# Reading substitutions in an antibody against a Schitoviridae CSD protein

The target is a CSD domain-containing protein from Schitoviridae.

Target sequence (residues written without a prefix): MTQPQNGTVTWFSKVKGYGFAKVEGIEGDVMVHQSVIAMDGYRFLKPNQEITIVGTEQTDRGLRAVKVEV

Starting antibody Fv (heavy chain H: and light chain L:, each numbered sequentially): VH: QVQLVQSGAEVKKPGASVKVSCKASGYTFTDYAIHWVRQAPGQGLEWMGRIKTDDGDTKYAPRLQDRVTMTRDTSTSTVYMELSSLRSEDTAVYYCARGGSFPRYYWGQGTTVTVSS VL: DVVMTQSPLSLPVTLGQPASISCKSSQSLLDELGINLLNWFQQRPGQSPRRLIYWASNRDSGVPDRFSGSGSGTDFTLKISRVEAEDVGVYYCMQDKEVPLTFGQGTRLEIK

In silico complex, binder last:
Amino acid sequence: MTQPQNGTVTWFSKVKGYGFAKVEGIEGDVMVHQSVIAMDGYRFLKPNQEITIVGTEQTDRGLRAVKVEV
Amino acid sequence: QVQLVQSGAEVKKPGASVKVSCKASGYTFTDYAIHWVRQAPGQGLEWMGRIKTDDGDTKYAPRLQDRVTMTRDTSTSTVYMELSSLRSEDTAVYYCARGGSFPRYYWGQGTTVTVSS
Amino acid sequence: DVVMTQSPLSLPVTLGQPASISCKSSQSLLDELGINLLNWFQQRPGQSPRRLIYWASNRDSGVPDRFSGSGSGTDFTLKISRVEAEDVGVYYCMQDKEVPLTFGQGTRLEIK
């Protein structure tokens, strides 16, 4: 079972459709792509926004969020 | 503080094998893949392969696939790279690196492997 | 293999002047999410490489803002707005879209 983790957005590009968040218990930033953000409408995040990370996965290129709740 | 500390320099003869270790600290070992990159004297960088530390899955450069093996030990937070059937052209500095587009790329200090008869 | 071609290979620059390095890939580095999987590394004399830019245009943590990356698809550029003495070294582009991951030949930056 994946436990939700608290995260704080460091930056997010509305144009690029991705950004990064600092997540409790994780040393580096976690990548957040717009496709994993659980919200209606145009999916984006703001700097310093508090979010919930539900699952992360190791990729060849770093750690990414599996699901983000706002 | 994230650190990658590699084993010491090695001198080998052609046909031998070398096994270089890379011990990680300062983060959760199973969160990030480890890549190996080598650099022959005066030359550019050559990617050798990577290992995912959570499940041990590997990808190797095709030119090295038959000679390279990467493993990890989660209990000691250590990755190993073994290169067999050494040739003089394998003389290089071997780096481990914590792969990741985010945040920082962390590199080991490098391990010099010299292959000479 | 994706071939990464840098130019110039040797780049003498006057302190305080801009510098620009080109990197071209033999195939598009855009992934299905629209991300350009192109990185820039700096290697100072006698040191391990250091990443400067990831995904074509994002500065790594602690990298001075005089470094910037741009480009998309197959054409990428690293710029240094005002070269400082500490910028001496070799600069590499690297693609991480396709296995094997491949580097450009390197561009040696020198102060003249």

All structures and binding effects described here are computed predictions, not measurements.

## L:L33W

If the binder carried L:L33W, would its predicted binding get stronger?

Prediction: No, it would stay about the same.

In CDR-L1, L:L33 rests against the target's H33. The larger tryptophan keeps that contact and also reaches Y18 and M31, but covering more of this strand surface brings no apparent benefit. The starting sequence remains the working design.

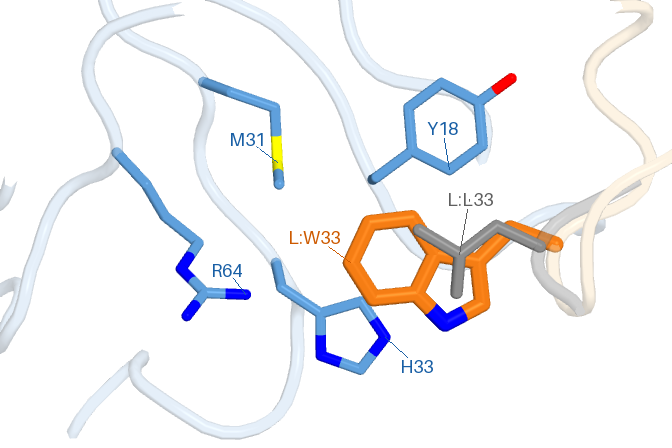
L:L33W near target Y18, M31, H33 and R64, with the old binder laid onto the new pose, the old side chain gray, the new one orange and target residues blue. Throughout, dashed lines are the polar contacts of just the one model drawn; only those that persist from model to model count as bonds in the text.

## H:Y32K

Would you estimate that H:Y32K strengthens, weakens or preserves binding?

Prediction: It strengthens binding, by this estimate.

The CDR-H1 tyrosine lies against G62 and L63, whereas lysine only grazes E27, D29, Q58 and L63. Elsewhere, H:T53 and H:D54 lose interactions with Q58, and H:S101 loses its backbone hydrogen bond with R61. A positive charge may suit the acidic E27 and D29, but the contacts do not explain the gain. H:Y32K enters the working design.

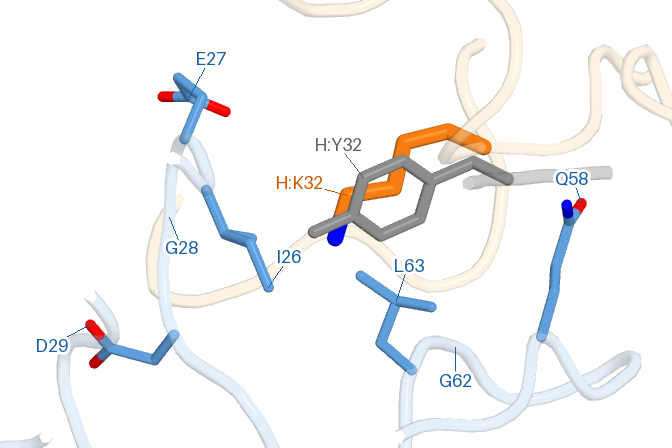
H:Y32K with target E27, D29, Q58, G62 and L63.

## H:F102E

Would the H:F102E variant be expected to outcompete the working design for the target?

Prediction: No, plausibly it would lose.

H:F102, in CDR-H3, sits against F20 and shares a backbone hydrogen bond with D29. Glutamate only brushes G28 and D29, and H:V2 loses contact with E27. Trading an aromatic contact for a negative charge beside an acidic loop is the likely cost. Phenylalanine stays.

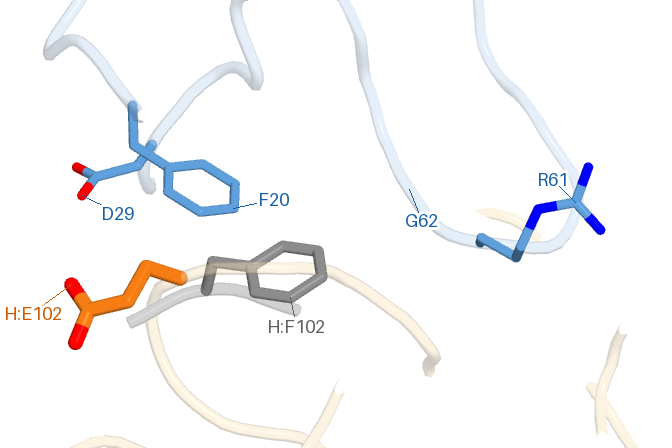
H:F102E with target F20, D29, R61 and G62.

## H:K52S

What verdict would you predict for H:K52S?

Prediction: Strongly unfavourable; binding drops sharply.

H:K52, in CDR-H2, lies along Q58 and hydrogen-bonds to its backbone. Serine is probably too short to do the same, but the variant cannot be placed reliably on the target, so its contacts are unknown. The working design keeps lysine.

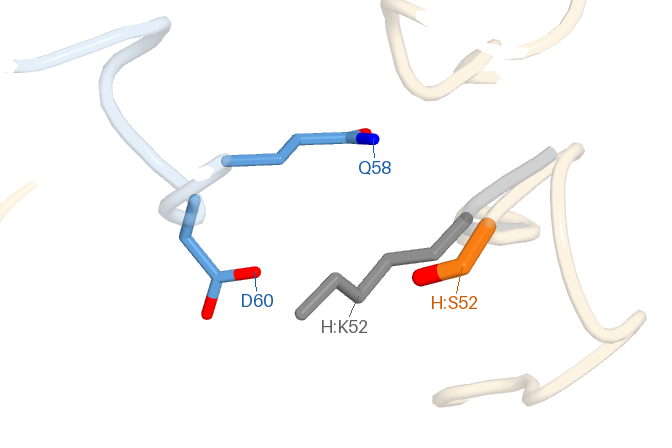
H:K52S laid onto the earlier design's pose, beside target Q58 and D60.

## L:L101Y

Is the L:L101Y variant predicted to bind more tightly than the working design?

Prediction: Yes, it binds more tightly.

Leucine at this CDR-L3 position has no consistent contact with the target. Tyrosine reaches D60, resting against it and forming a hydrogen bond. H:H35 also gains a bond to the D60 backbone, while H:K32 meets L63 and bonds to the E27 backbone. A long, rigid side chain with a polar tip seems well suited to holding this loop aspartate. L:L101Y is carried forward alongside H:Y32K.

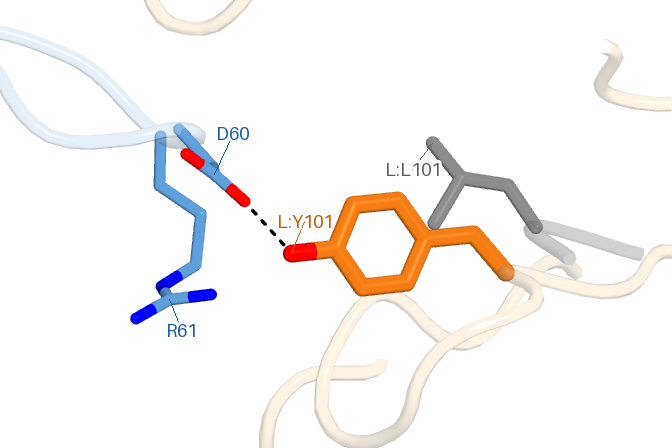
L:L101Y with target D60 and R61.

## H:G99N

If the binder carried H:G99N, would its modelled binding get stronger?

Prediction: No, it would stay about the same.

H:G99, in CDR-H3, only skims D60, R61 and G62. Asparagine fits against D60 and R61 and hydrogen-bonds to the D60 backbone. These gains may be offset by the cost of stripping water from the amide or losing glycine's flexibility. Glycine is retained.

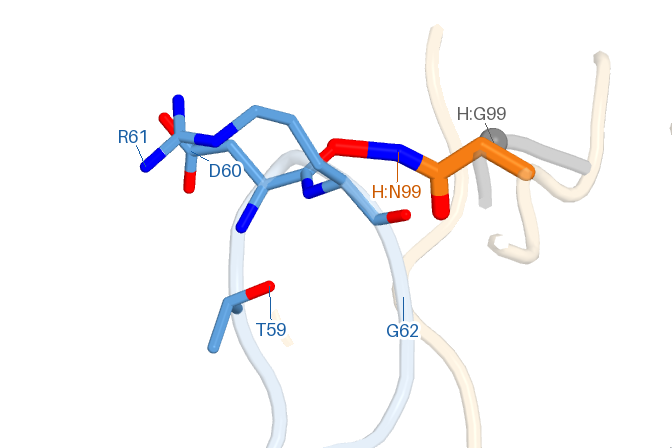
H:G99N with target T59, D60, R61 and G62.

## H:K32L

What is your best estimate: does H:K32L strengthen, weaken or preserve binding?

Prediction: It preserves binding, by this estimate.

In CDR-H1, lysine bonds to the E27 backbone and touches L63, while leucine leans on G62 instead. Since a neutral residue does as well, the earlier gain may owe more to removing tyrosine than to adding charge. Lysine stays in the working design.

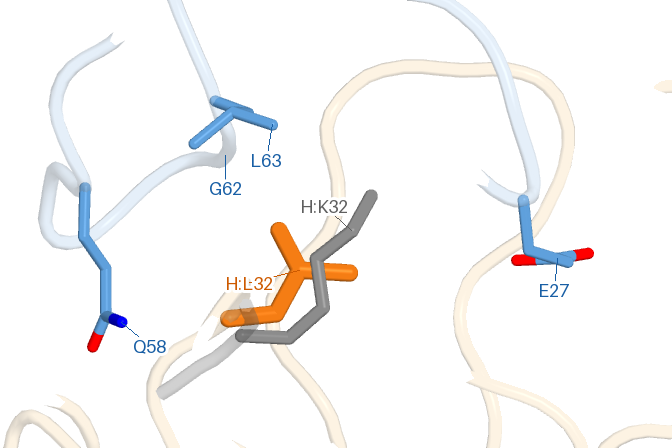
H:K32L with target E27, Q58, G62 and L63.

## H:G100P

Would you expect the H:G100P variant to outcompete the working design?

Prediction: No, it would plausibly lose.

This CDR-H3 glycine lightly touches the target loop from D60 to L63. Proline makes fuller contact with D60 and R61, but H:F102 loses its contact with R61. Proline's ring restricts the backbone and may force the binder's loop into a less suitable shape. The substitution is dropped.

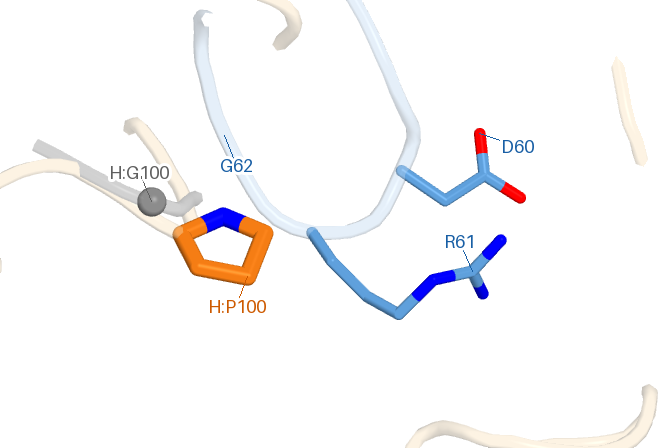
H:G100P with target D60, R61 and G62.

## H:D54N

What verdict would you expect for H:D54N?

Prediction: Neutral; binding is flat.

H:D54, in CDR-H2, rests against Q58, which the similarly sized but uncharged asparagine only brushes. Neither the charge nor the closeness of this contact appears to matter much. Aspartate remains.

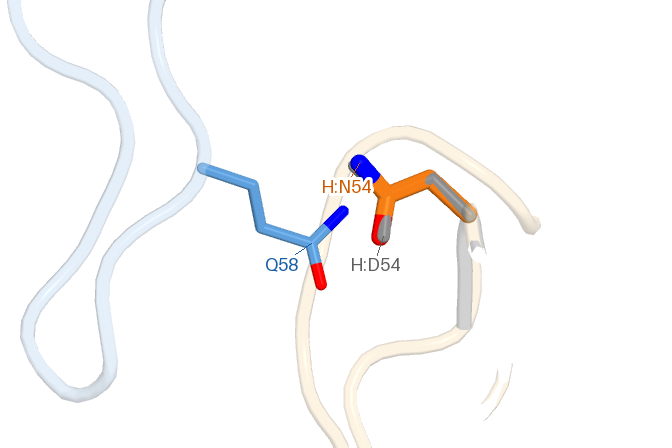
H:D54N beside target Q58.

## L:Y101M

Does the L:Y101M variant bind more tightly than the working design, as modelled?

Prediction: No; binding is weaker.

The CDR-L3 tyrosine touches and hydrogen-bonds to D60, whereas methionine finds no stable contact. H:H35 loses its bond to the D60 backbone, H:R50 its close fit against D60, and H:K32 its contact with L63. A flexible hydrophobic chain apparently cannot replace the ring and hydroxyl, so tyrosine stays.

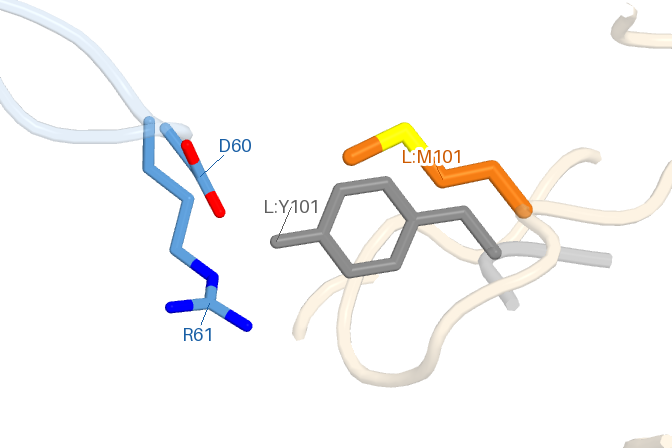
L:Y101M with target D60 and R61.

## L:Y54K

If the binder carried L:Y54K, would its predicted binding get stronger?

Prediction: No, it would weaken greatly instead.

Although L:Y54 is a framework residue, it lies against the target's F20. Lysine gives this up for a hydrogen bond to the R61 backbone. H:K52 also loses its bond to the Q58 backbone, and H:F102 its contact with R61. The new polar bond seems a poor exchange for an aromatic partner to F20. Tyrosine is kept.

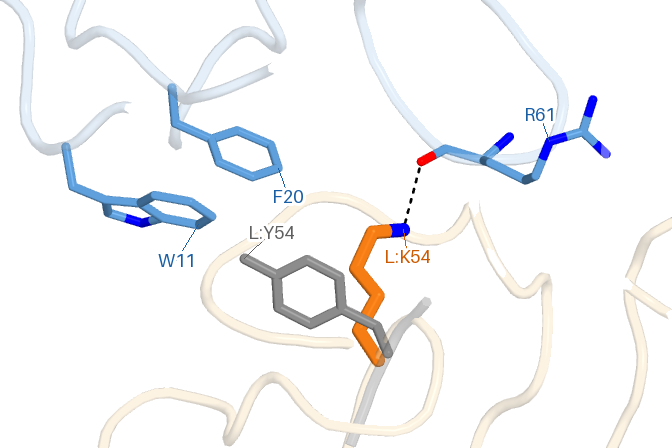
L:Y54K with target W11, F20 and R61.

## L:L37E

By your estimate, does L:L37E strengthen, weaken or preserve binding?

Prediction: It weakens binding.

L:L37, in CDR-L1, lies alongside R61. Glutamate keeps that contact and adds a salt bridge, while H:P103 gains contact with G28, so the contacts alone do not explain the loss. Partly burying a carboxylate may cost more than the salt bridge returns. The working design keeps leucine.

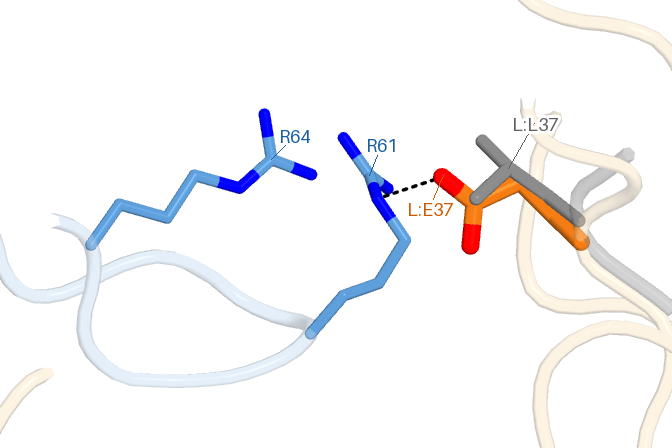
L:L37E with target R61 and R64.

## H:K52E

Would the H:K52E variant be expected to outcompete the working design?

Prediction: No, plausibly it would lose by a wide margin.

Glutamate's side chain cannot donate the hydrogen bond that this CDR-H2 lysine gives the Q58 backbone. As with serine, no reliable placement emerges, so any explanation is tentative. That both a neutral and an acidic replacement fare badly suggests the loss of lysine itself is the problem. H:K52 stays.

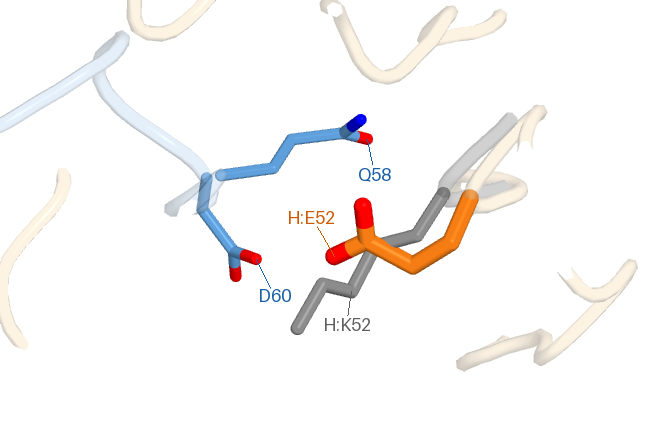
H:K52E laid onto the earlier design's pose, beside target Q58 and D60.

## H:G100D

What verdict would you predict for H:G100D?

Prediction: Favourable; binding goes up.

Like glycine, aspartate makes only glancing contact, here with R61 and G62. Its CDR-H3 neighbour H:S101, however, now meets F20 and bonds to the R61 backbone through both backbone and side chain. H:K32 loses its bond to E27, and H:F102 its contact with R61. Aspartate may help indirectly, by favouring a loop shape that presents the serine. H:G100D joins the working design.

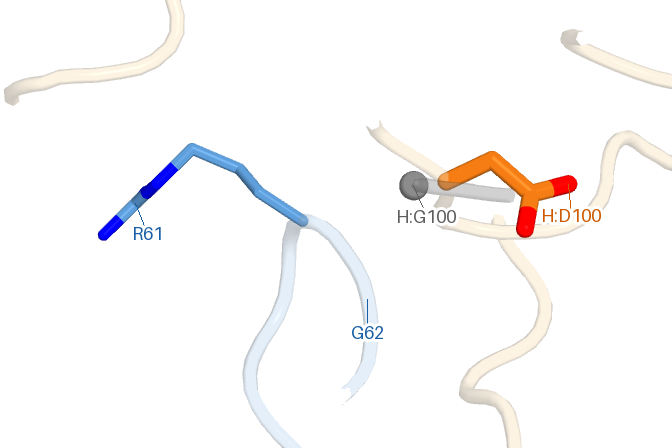
H:G100D with target R61 and G62.

## H:R50Y

Is the H:R50Y variant predicted to bind more tightly than the working design?

Prediction: No; binding is much weaker.

H:R50, in CDR-H2, sits against D60 and forms a salt bridge with it. Tyrosine keeps the contact but has no charge to pair. The salt bridge from H:K59 to D60 also disappears, and H:D100 comes close to the like-charged E27. D60 appears to need positive partners, and arginine is retained.

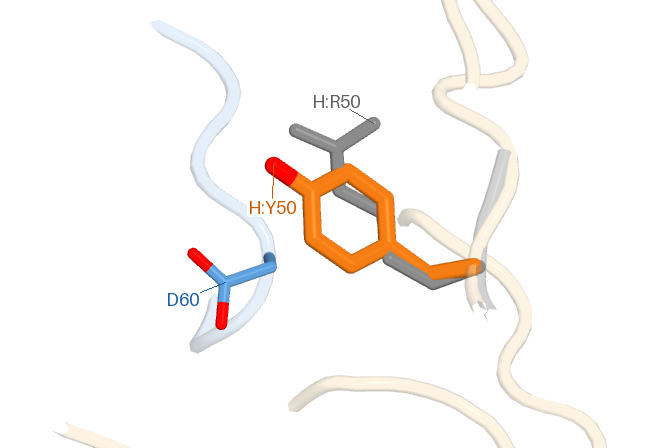
H:R50Y beside target D60.

## L:Y101T

If the binder carried L:Y101T, would its computed binding get stronger?

Prediction: No, it would become far weaker.

Threonine loses the CDR-L3 tyrosine's hold on D60 and makes no lasting target contact. H:H35 also lets go of D60, and H:K32 of L63. New salt bridges from L:D31 and L:E32 to R61 do not make up the difference. A hydroxyl probably helps here only on a side chain long enough to deliver it. Tyrosine stays.

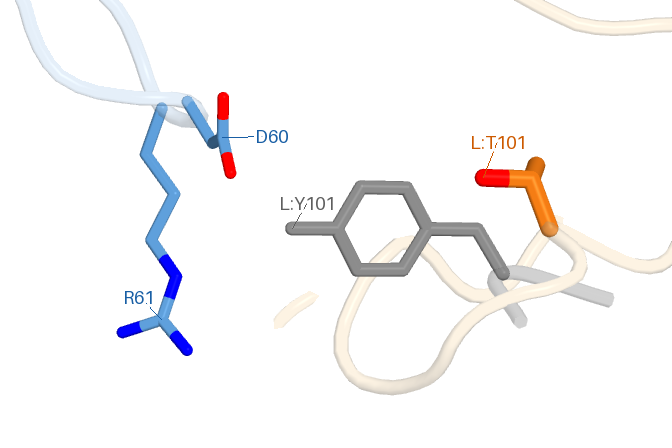
L:Y101T with target D60 and R61.

## L:D96Y

Would you estimate that L:D96Y strengthens, weakens or preserves binding?

Prediction: It weakens binding greatly, by this estimate.

L:D96, in CDR-L3, touches R61 and uses its own backbone to hydrogen-bond to it. Tyrosine keeps the contact but loses the bond. Although L:D31 gains a salt bridge with R61, H:H35 parts from D60 and H:R50 no longer fits closely against it. The bulky ring may displace the target loop. Aspartate is kept.

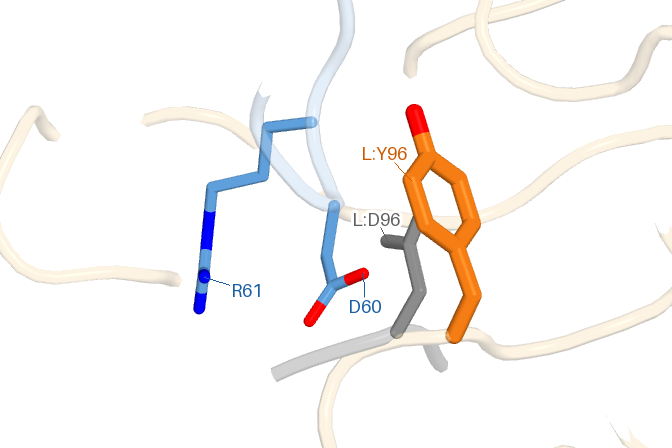
L:D96Y with target D60 and R61.

## H:D100Y

Would you expect the H:D100Y variant to outcompete the working design?

Prediction: No, plausibly it would lose heavily.

Both residues only graze R61 and G62. With tyrosine, however, H:F102 loses contact with T10 and W11, while H:K32 gains a salt bridge and a hydrogen bond with E27. As with proline and aspartate, the effect seems to pass through the shape of CDR-H3, which a large ring may disturb. Aspartate stays.

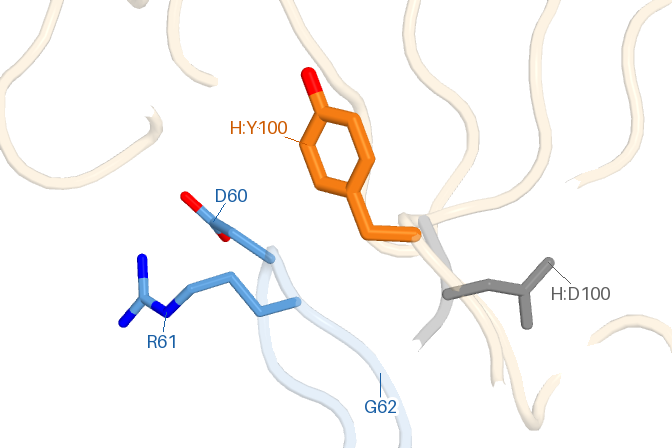
H:D100Y with target D60, R61 and G62.

## H:Y32K + H:G100D + L:L101Y

The best design of the series carries these three substitutions. It is predicted to bind far better than the start, and its interface is modelled with confidence.

Final sequence: VH: QVQLVQSGAEVKKPGASVKVSCKASGYTFTDKAIHWVRQAPGQGLEWMGRIKTDDGDTKYAPRLQDRVTMTRDTSTSTVYMELSSLRSEDTAVYYCARGDSFPRYYWGQGTTVTVSS VL: DVVMTQSPLSLPVTLGQPASISCKSSQSLLDELGINLLNWFQQRPGQSPRRLIYWASNRDSGVPDRFSGSGSGTDFTLKISRVEAEDVGVYYCMQDKEVPYTFGQGTRLEIK

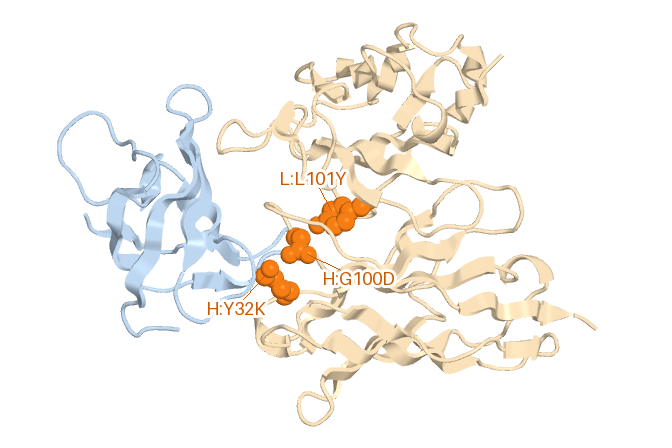
The whole final complex, with the target pale blue, the binder pale orange and the side chains of H:Y32K + H:G100D + L:L101Y as orange spheres.

## What this target wants from a binder

The predictions favour a close, polar hold on the target from Q58 to G62. Around D60, they favour positive charge at H:R50 and tyrosine's reach and hydroxyl at L:Y101, supported by H:H35 and H:K59. Beside Q58, they prefer lysine at H:K52. Beside R61, they prefer leucine to glutamate at L:L37 and compact aspartate to tyrosine at L:D96.

On the strand surface around W11 and F20, the predictions favour aromatic rings at H:F102 and L:Y54. L:W55 also covers this surface, although no variant tests it. Aspartate is the best residue tried at H:100, probably through its effect on its neighbours. Lysine or leucine serves at H:32, and the substitutions tried at L:33, H:54 and H:99 make little difference.

The predictions disfavour charged replacements for H:F102 and L:Y54, proline or tyrosine at H:100, and changes that strip D60 of its partners. An added contact or salt bridge does not by itself improve predicted binding, so each substitution is best judged along with what its neighbours gain or lose.